Researcher: The binder covers a mostly helical patch of an ATPase from the TACK group of archaea, where charged side chains surround hydrophobic ones.

The target sequence is: MVVKVVKRNGSVEEFAREKLVTSILKTGSDLCTARELAEEVERHFAGRDEVKSEEIRSKVLELLKEKDVRLYENWIVYDRAVKKRL

The starting design, a 92-residue minibinder, is: SIERRERIFQRFDEDMDEFFDLVERIISILERQGNEEKAQIYKNLELDVMQDVQDIFEPGSNSKSDEELVKKVEEMIEELDKVIEILKKVLQ

In silico complex, binder last:
Amino acid sequence: MVVKVVKRNGSVEEFAREKLVTSILKTGSDLCTARELAEEVERHFAGRDEVKSEEIRSKVLELLKEKDVRLYENWIVYDRAVKKRL
Amino acid sequence: SIERRERIFQRFDEDMDEFFDLVERIISILERQGNEEKAQIYKNLELDVMQDVQDIFEPGSNSKSDEELVKKVEEMIEELDKVIEILKKVLQ
Repeated sequence: MVVKVVKRNGSVEEFAREKLVTSILKTGSDLCTARELAEEVERHFAGRDEVKSEEIRSKVLELLKEKDVRLYENWIVYDRAVKKRL
Repeated sequence: SIERRERIFQRFDEDMDEFFDLVERIISILERQGNEEKAQIYKNLELDVMQDVQDIFEPGSNSKSDEELVKKVEEMIEELDKVIEILKKVLQ
């Protein structure tokens, strides 16, 4: 089942696991960890027809903080530096 | 400058989004055609790109100079631009 992601601007796109993996890699995570976290996010929202991008971001941050607080902090730093992410 | 770095990372994010959009379209077409062997070639390309991103952002790099990170990201943008051109031609 394909989950739809509703962006802040109202646009809708399909959930792309690989884009989420890449976003996690930017925190300094290794690929194995990034894939595991992305799969858990996908499982968390399984059964939903649509999910807001903010919900995905919040879940990713929760998992990063539980896994390794440095990854969580790096996400926040990158997000602030770029301003227009997810 | 801060503005230059923001544009570089924004460009990197845009290139990554375009790369995945193009490569996933190619994979989908090949799988519908039953060409799993060729589809796997493009899945391996996705893996290669993700490994390059991992190398750029690995944990030891988090404490390094922002300028080294920006230089690696600029190099990746150059590589992505070339790959994106190729993928666009494949879809033509």

Modeller: Every structure and binding effect here is a computed prediction, not a measurement. Mutations are all in the binder, and each variant is built on and compared with the best design so far.

Researcher: In the binder's first helix, Glu6 rests against target Ala81, while Gln10 has no steady partner. How's binding affected by Glu6Trp+Gln10Trp?

Modeller: Negatively, in the prediction. No reliable bound pose emerges; two bulky rings may be hard to accommodate at this edge.

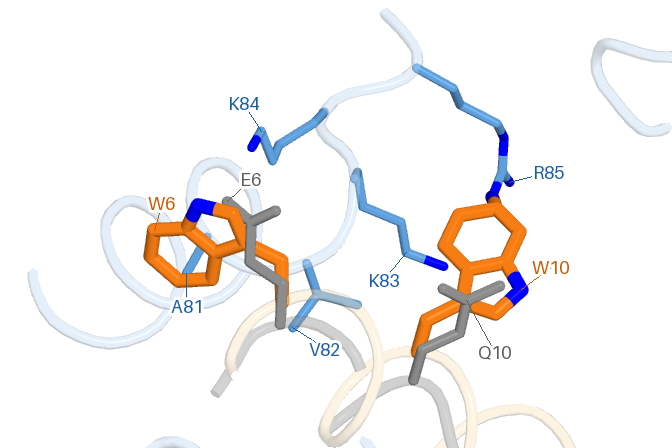
Glu6Trp+Gln10Trp near target Ala81 to Arg85, with old side chains gray, new ones orange and target residues blue. Dashes in these pictures mark polar contacts in a single prediction; the text goes by what most predictions agree on, which may be fewer bonds.

Researcher: Glu46, in the second helix, sits near the like-charged target Glu18, and loop residue Glu58 grazes target Gly28. How does Glu46Lys+Glu58Gln alter recognition?

Modeller: Predicted recognition worsens sharply. Relieving repulsion sounds helpful, but there is no trustworthy pose to explain the result.

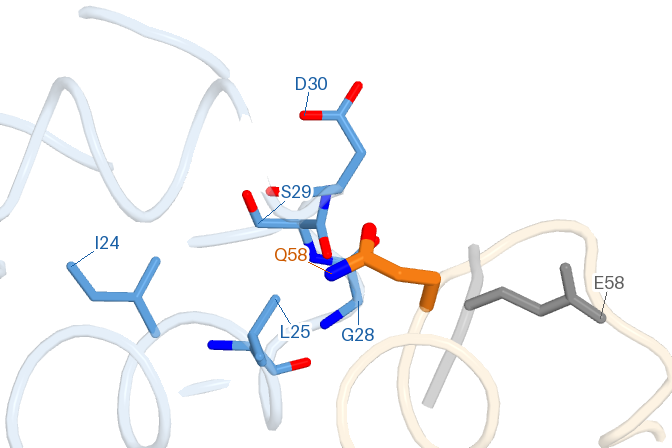
Glu58Gln overlaid on the earlier pose, near target Gly28 and Asp30.

Researcher: Binder Asp17 brushes target Lys19, and binder Phe57 lies against target Lys26. Is binding lower or higher after Asp17Gln+Phe57Tyr?

Modeller: Much lower, as modelled, with the placement uncertain. Losing a charge near lysine or burying a hydroxyl could be responsible.

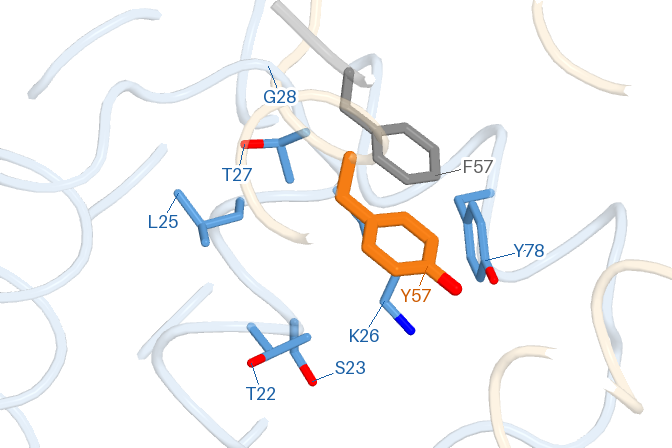
Phe57Tyr overlaid on the earlier pose, near target Leu25, Lys26 and Tyr78.

Researcher: Binder Asp13 forms a salt bridge with target Lys26 and a hydrogen bond with target Tyr78. Binder Phe20 covers target Glu18, Lys19 and Thr22. Is binding diminished in the Asp13Ser+Phe20Tyr variant?

Modeller: Yes, greatly, and the prediction finds no convincing complex. Serine cannot keep the salt bridge, though tyrosine may share the blame.

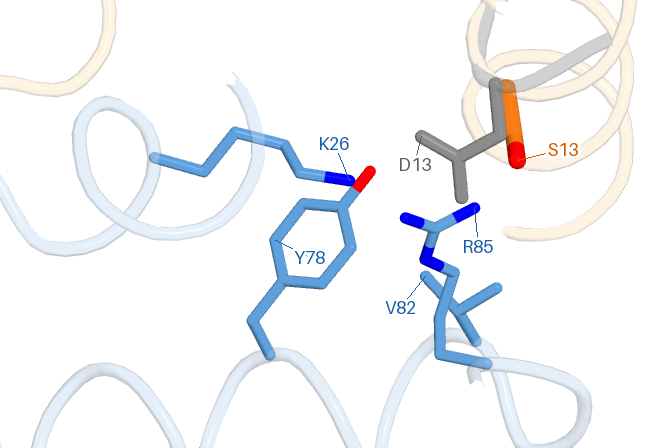
Asp13Ser overlaid on the earlier pose, near target Lys26 and Tyr78.

Researcher: Second-helix Gln54 touches target Leu25, Asp30 and Leu31, hydrogen-bonding to the Leu31 backbone. Could changing it alongside binder Phe20, as Phe20Leu+Gln54Glu, give a tighter hold?

Modeller: Yes, a tighter predicted hold, so both carry forward. Glu54 keeps those contacts, and Leu20 still covers target Glu18 and Lys19. Binder Met50 now meets target Thr22, binder Asp17 settles against target Lys19, and binder Glu24 no longer crowds target Glu18. The smaller leucine may let the helices seat better, but neither mutation is isolated.

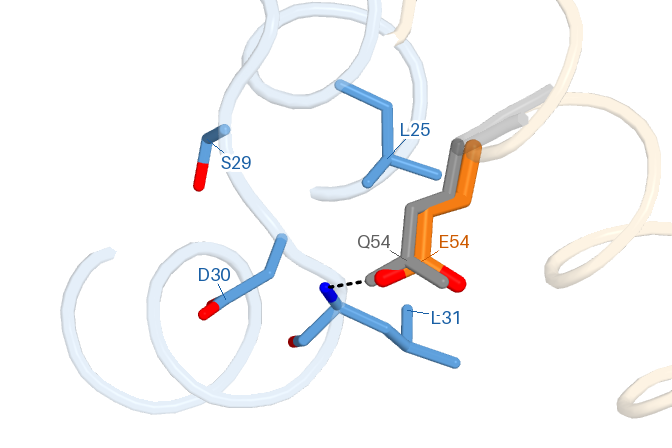
Gln54Glu beside target Leu25, Asp30 and Leu31.

Researcher: Binder Asp13 pairs with target Lys26, and binder Val53 touches target Leu25. Suppose someone swapped in Asp13Ala+Val53Ile. Would that be an upgrade?

Modeller: No, a large predicted downgrade, without a dependable pose. Alanine removes the charge pair, and isoleucine may overfill its space.

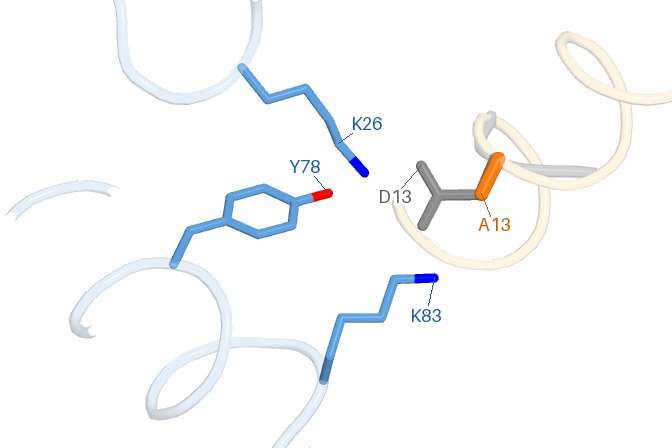
Asp13Ala overlaid on the earlier pose, near target Lys26 and Tyr78.

Researcher: Binder Asp17 and Asp21 both meet target Lys19, the latter through a salt bridge. How's binding affected by Asp17Asn+Asp21Glu?

Modeller: Very negatively, as computed, leaving the complex unresolved. That lysine may prefer two short acidic neighbours to an amide and a longer acid.

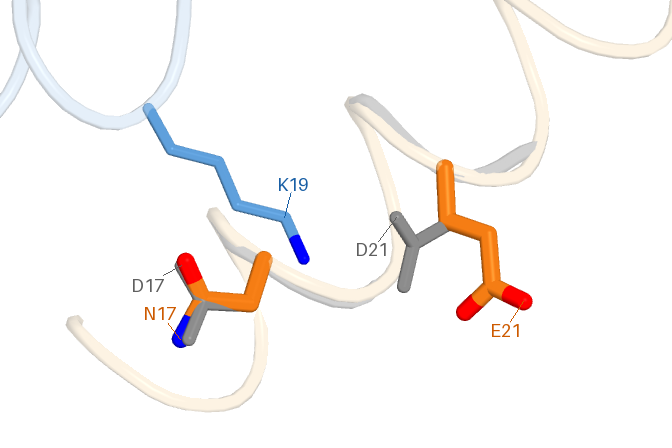
Asp17Asn+Asp21Glu overlaid on the earlier pose, near target Lys19.

Researcher: Binder Glu6 now skims target Ala81 and Val82, while binder Met50 nestles among target Val21, Thr22 and Leu31. How does Glu6Arg+Met50Gln alter recognition?

Modeller: Modelled recognition worsens greatly, and no clear pose remains. A polar amide probably suits that largely hydrophobic spot poorly.

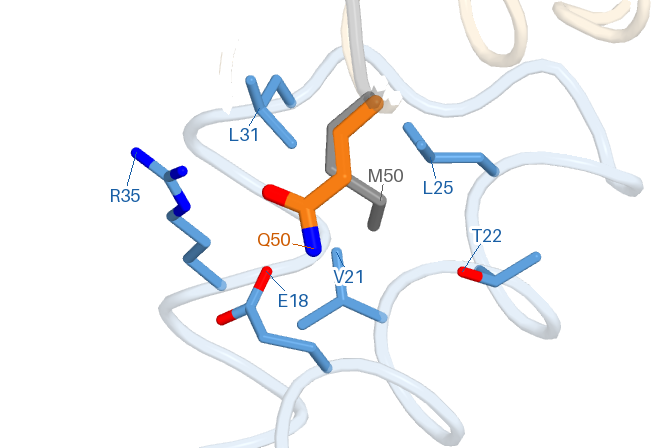
Met50Gln overlaid on the earlier pose, near target Val21, Thr22 and Leu31.

Researcher: Is binding lower or higher after Glu6Trp+Asp13Trp, which replaces that light edge contact and the bridge to target Lys26?

Modeller: Far lower, by prediction. The placement is unreliable, but lost charge pairing and added bulk are plausible causes.

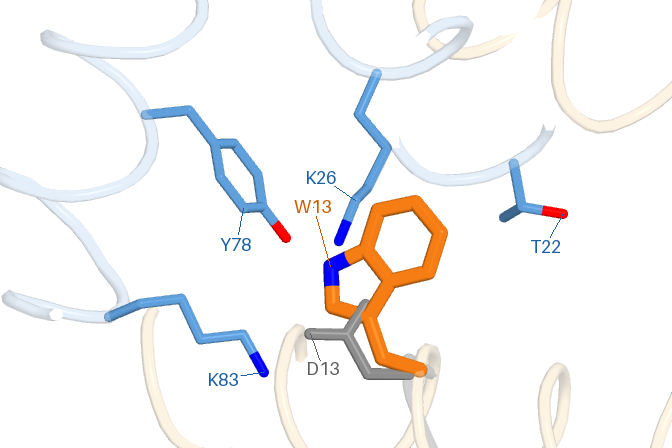
Asp13Trp overlaid on the earlier pose, near target Lys26 and Tyr78.

Researcher: In the first helix, Phe9 lies against target Tyr78 and Val82, and Glu24 just reaches target Glu18. Is binding diminished in the Phe9Tyr+Glu24Met variant?

Modeller: No, predicted binding is enhanced, and both mutations stay. Tyr9 keeps the ring's contacts, Met24 has no steady partner, and binder Glu46 gains a salt bridge with target Arg35. Removing an acid near target Glu18 may help, though the contributions cannot be separated.

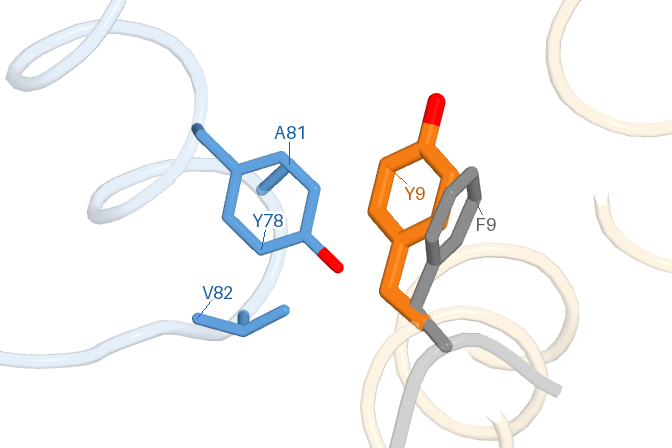
Phe9Tyr beside target Tyr78, Ala81 and Val82.

Researcher: Binder Asp13 bonds with target Lys26 and Tyr78, and binder Asp17 leans on target Lys19. Could Asp13Thr+Asp17Ser give a tighter hold?

Modeller: No, a much looser hold is expected, with no settled pose. Hydroxyls probably cannot substitute for carboxylates facing these lysines.

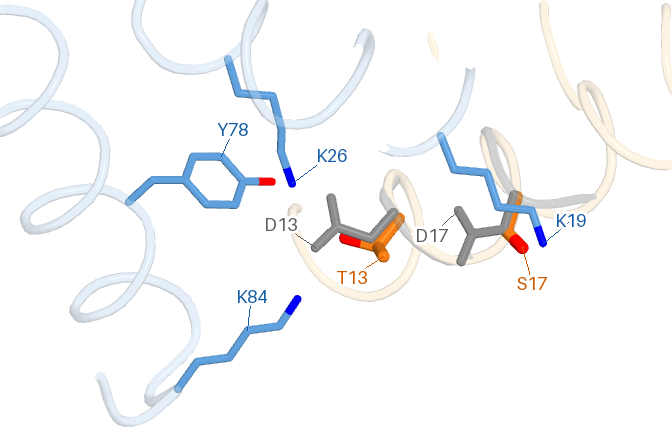
Asp13Thr+Asp17Ser overlaid on the earlier pose, near target Lys19, Lys26 and Tyr78.

Researcher: Binder Leu20 covers target Glu18 and Lys19, binder Asp21 bridges to that lysine, and binder Met50 contacts target Val21, Thr22 and Leu31. Would Leu20Thr+Asp21Ser+Met50His be an upgrade?

Modeller: No, a steep computed downgrade, with no credible complex. Giving up two hydrophobic side chains and a salt bridge likely costs too much.

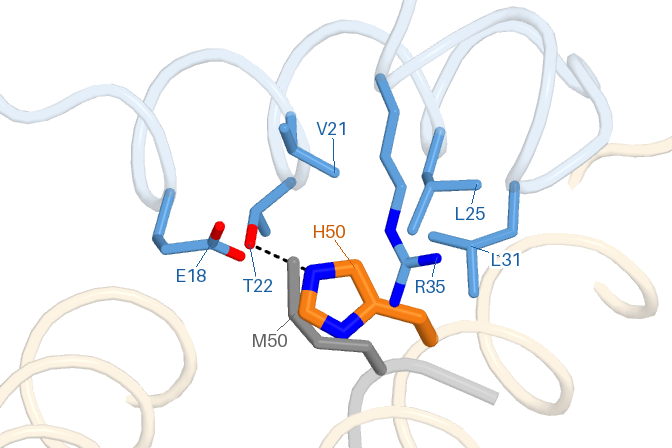
Met50His near target Val21, Thr22, Leu25 and Leu31.

Researcher: Binder Glu58 lightly touches target Gly28 and Asp30. How's binding affected by changing it together with binder Leu20, in Leu20Asn+Glu58Asp?

Modeller: Very negatively, the prediction says, and the pose is doubtful. Asparagine may cover the carbon stems of target Glu18 and Lys19 less well than leucine.

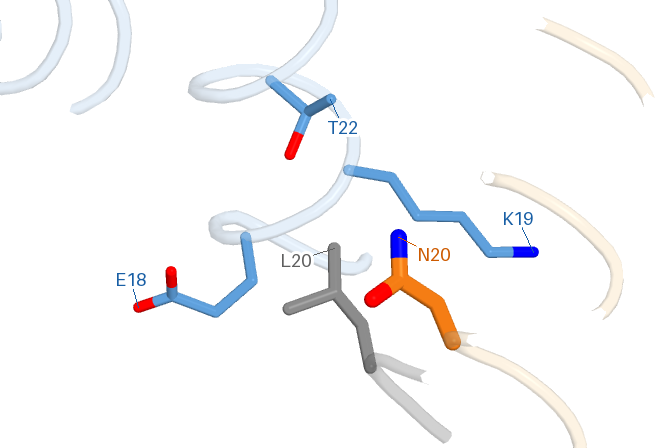
Leu20Asn near target Glu18, Lys19 and Thr22.

Researcher: How does Leu20Arg+Asp21Pro, replacing two partners of target Lys19, alter recognition?

Modeller: Predicted recognition worsens severely, without a reliable arrangement. Arginine may repel the lysine, while proline removes the salt bridge and could distort the helix.

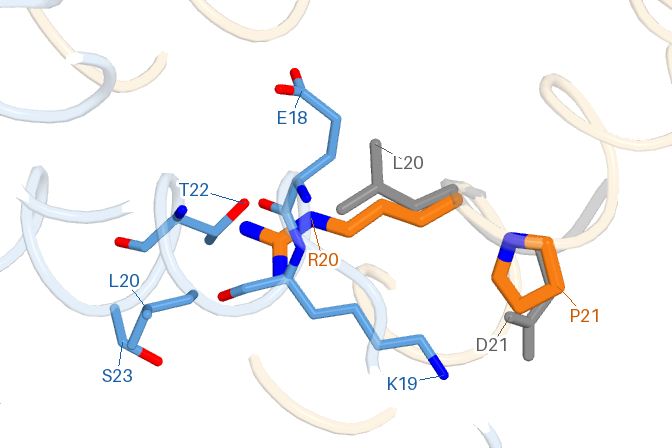
Leu20Arg+Asp21Pro overlaid on the earlier pose, near target Glu18 and Lys19.

Researcher: Leu20Phe+Glu58Lys changes the leucine over target Glu18 and Lys19 and the acid beside target Gly28 and Asp30. Is binding lower or higher?

Modeller: Much lower, as computed. Phe20 rests only on target Glu18, and Lys58 remains a glancing contact. Binder Asp13 gains bonds to target Arg85 and binder Phe12 meets target Thr22, but binder Met50 leaves that threonine and binder Asp21 loses its salt bridge. The larger ring may shift the helix.

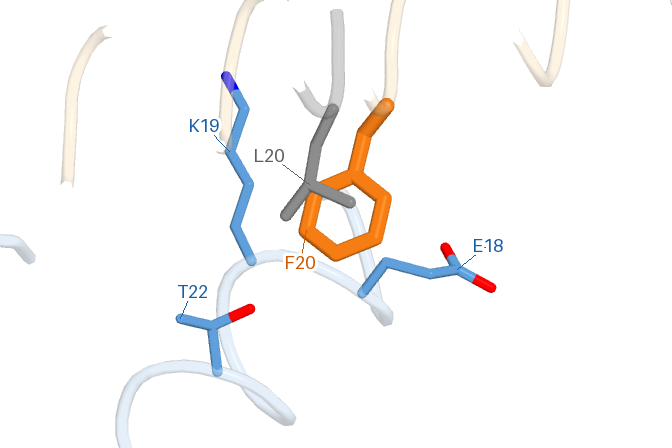
Leu20Phe beside target Glu18, Lys19 and Thr22.

Researcher: Second-helix Leu47 only grazes target Leu31 and Arg35, as binder Glu58 does target Gly28 and Asp30. Is binding diminished in the Leu47Glu+Glu58Asn variant?

Modeller: No, it is predicted to be enhanced, making this the best design so far. Glu47 forms a salt bridge with target Arg35, and Asn58 hydrogen-bonds to the backbone of target Gly28. Binder Met24 and Phe57 pick up target Glu18 and Leu25 respectively, although binder Met50 loses target Thr22. Turning marginal contacts into specific polar ones probably explains the gain.

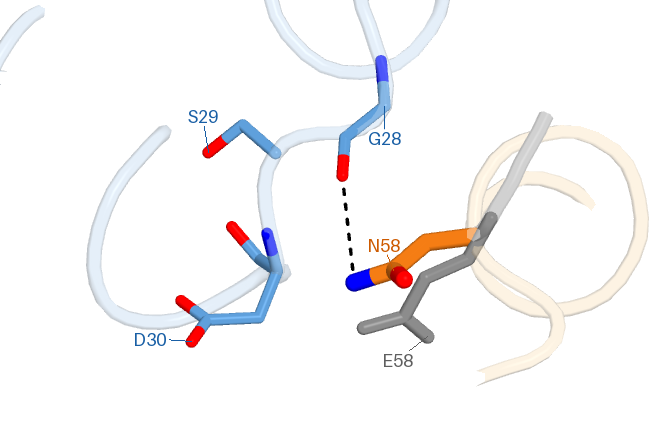
Glu58Asn beside target Gly28, Ser29 and Asp30.

Researcher: Binder Glu6 rests on target Ala81, while binder Leu20 and Asp21 still engage target Lys19. Could Glu6Arg+Leu20His+Asp21Ser give a tighter hold?

Modeller: No, a far looser modelled hold. Arg6 hardly reaches the target, His20 touches only target Glu18, and Ser21 has no steady partner. Binder Tyr9 also loses target Tyr78. Binder Asp17 takes over the bridge to target Lys19, apparently without making up the losses.

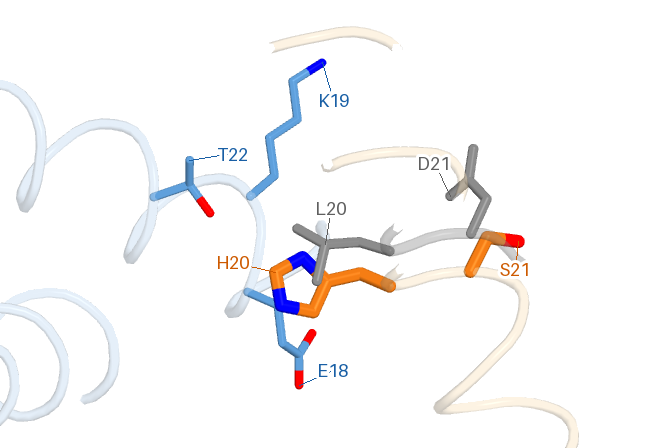
Leu20His+Asp21Ser near target Glu18, Lys19 and Thr22.

Researcher: Binder Glu6 touches target Ala81, binder Met16 touches target Thr22, and binder Glu37 makes no steady contact. Would swapping in Glu6Arg+Met16Leu+Glu37Lys be an upgrade?

Modeller: Yes, a predicted upgrade, and all three are kept. Arg6 lies on target Val82, Leu16 retains target Thr22, and Lys37 stays unengaged. Binder Gln10 gains a hydrogen bond to the target Val82 backbone, and binder Asp13 and Met50 nestle against target Tyr78 and Thr22 respectively, while binder Phe57 loses target Leu25. The first helix may seat better, but no single mutation earns the credit; Glu6Arg also appears in two losing variants.

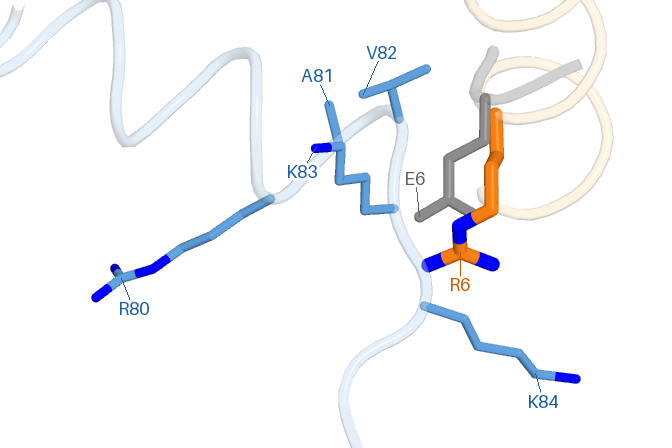
Glu6Arg beside target Ala81, Val82 and Lys83.

Researcher: Which design is best overall?

Modeller: That one, predicted to bind far better than the start. It carries Glu6Arg+Phe9Tyr+Met16Leu+Phe20Leu+Glu24Met+Glu37Lys+Leu47Glu+Gln54Glu+Glu58Asn. Its interface is confidently modelled, although binder Met24 and Asn58 no longer make steady contacts.

Its sequence is: SIERRRRIYQRFDEDLDEFLDLVMRIISILERQGNEKKAQIYKNLEEDVMQDVEDIFNPGSNSKSDEELVKKVEEMIEELDKVIEILKKVLQ

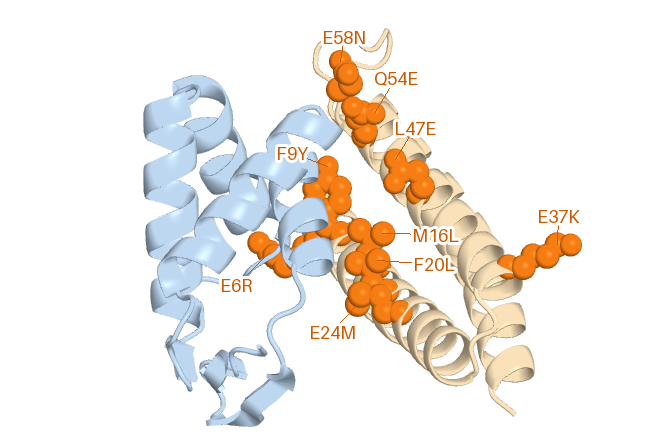
The whole final complex, with the target pale blue, the binder pale orange and side chains that differ from the start as orange spheres.

Researcher: What does this target want from a binder?

Modeller: The predictions favor acids facing its basic residues: binder Asp13 at target Lys26 and the nearby Tyr78, binder Asp17 and Asp21 at target Lys19, and binder Glu46 and Glu47 at target Arg35. Between these, they favor aliphatic side chains, with binder Leu16, Leu20, Met50 and Val53 along the target helix from Glu18 to Leu25, and aromatic rings at binder positions 9 and 57 against target Tyr78. At the edges, binder Gln10 and Glu54 hydrogen-bond to the target backbone.

Because the mutations come in groups, preferences at single positions remain inferences. Still, the predictions argue against replacing the binder's aspartates at 13, 17 or 21, making position 50 polar, putting tryptophan at 6, or trading the leucine at 20 for an aromatic, polar or charged side chain.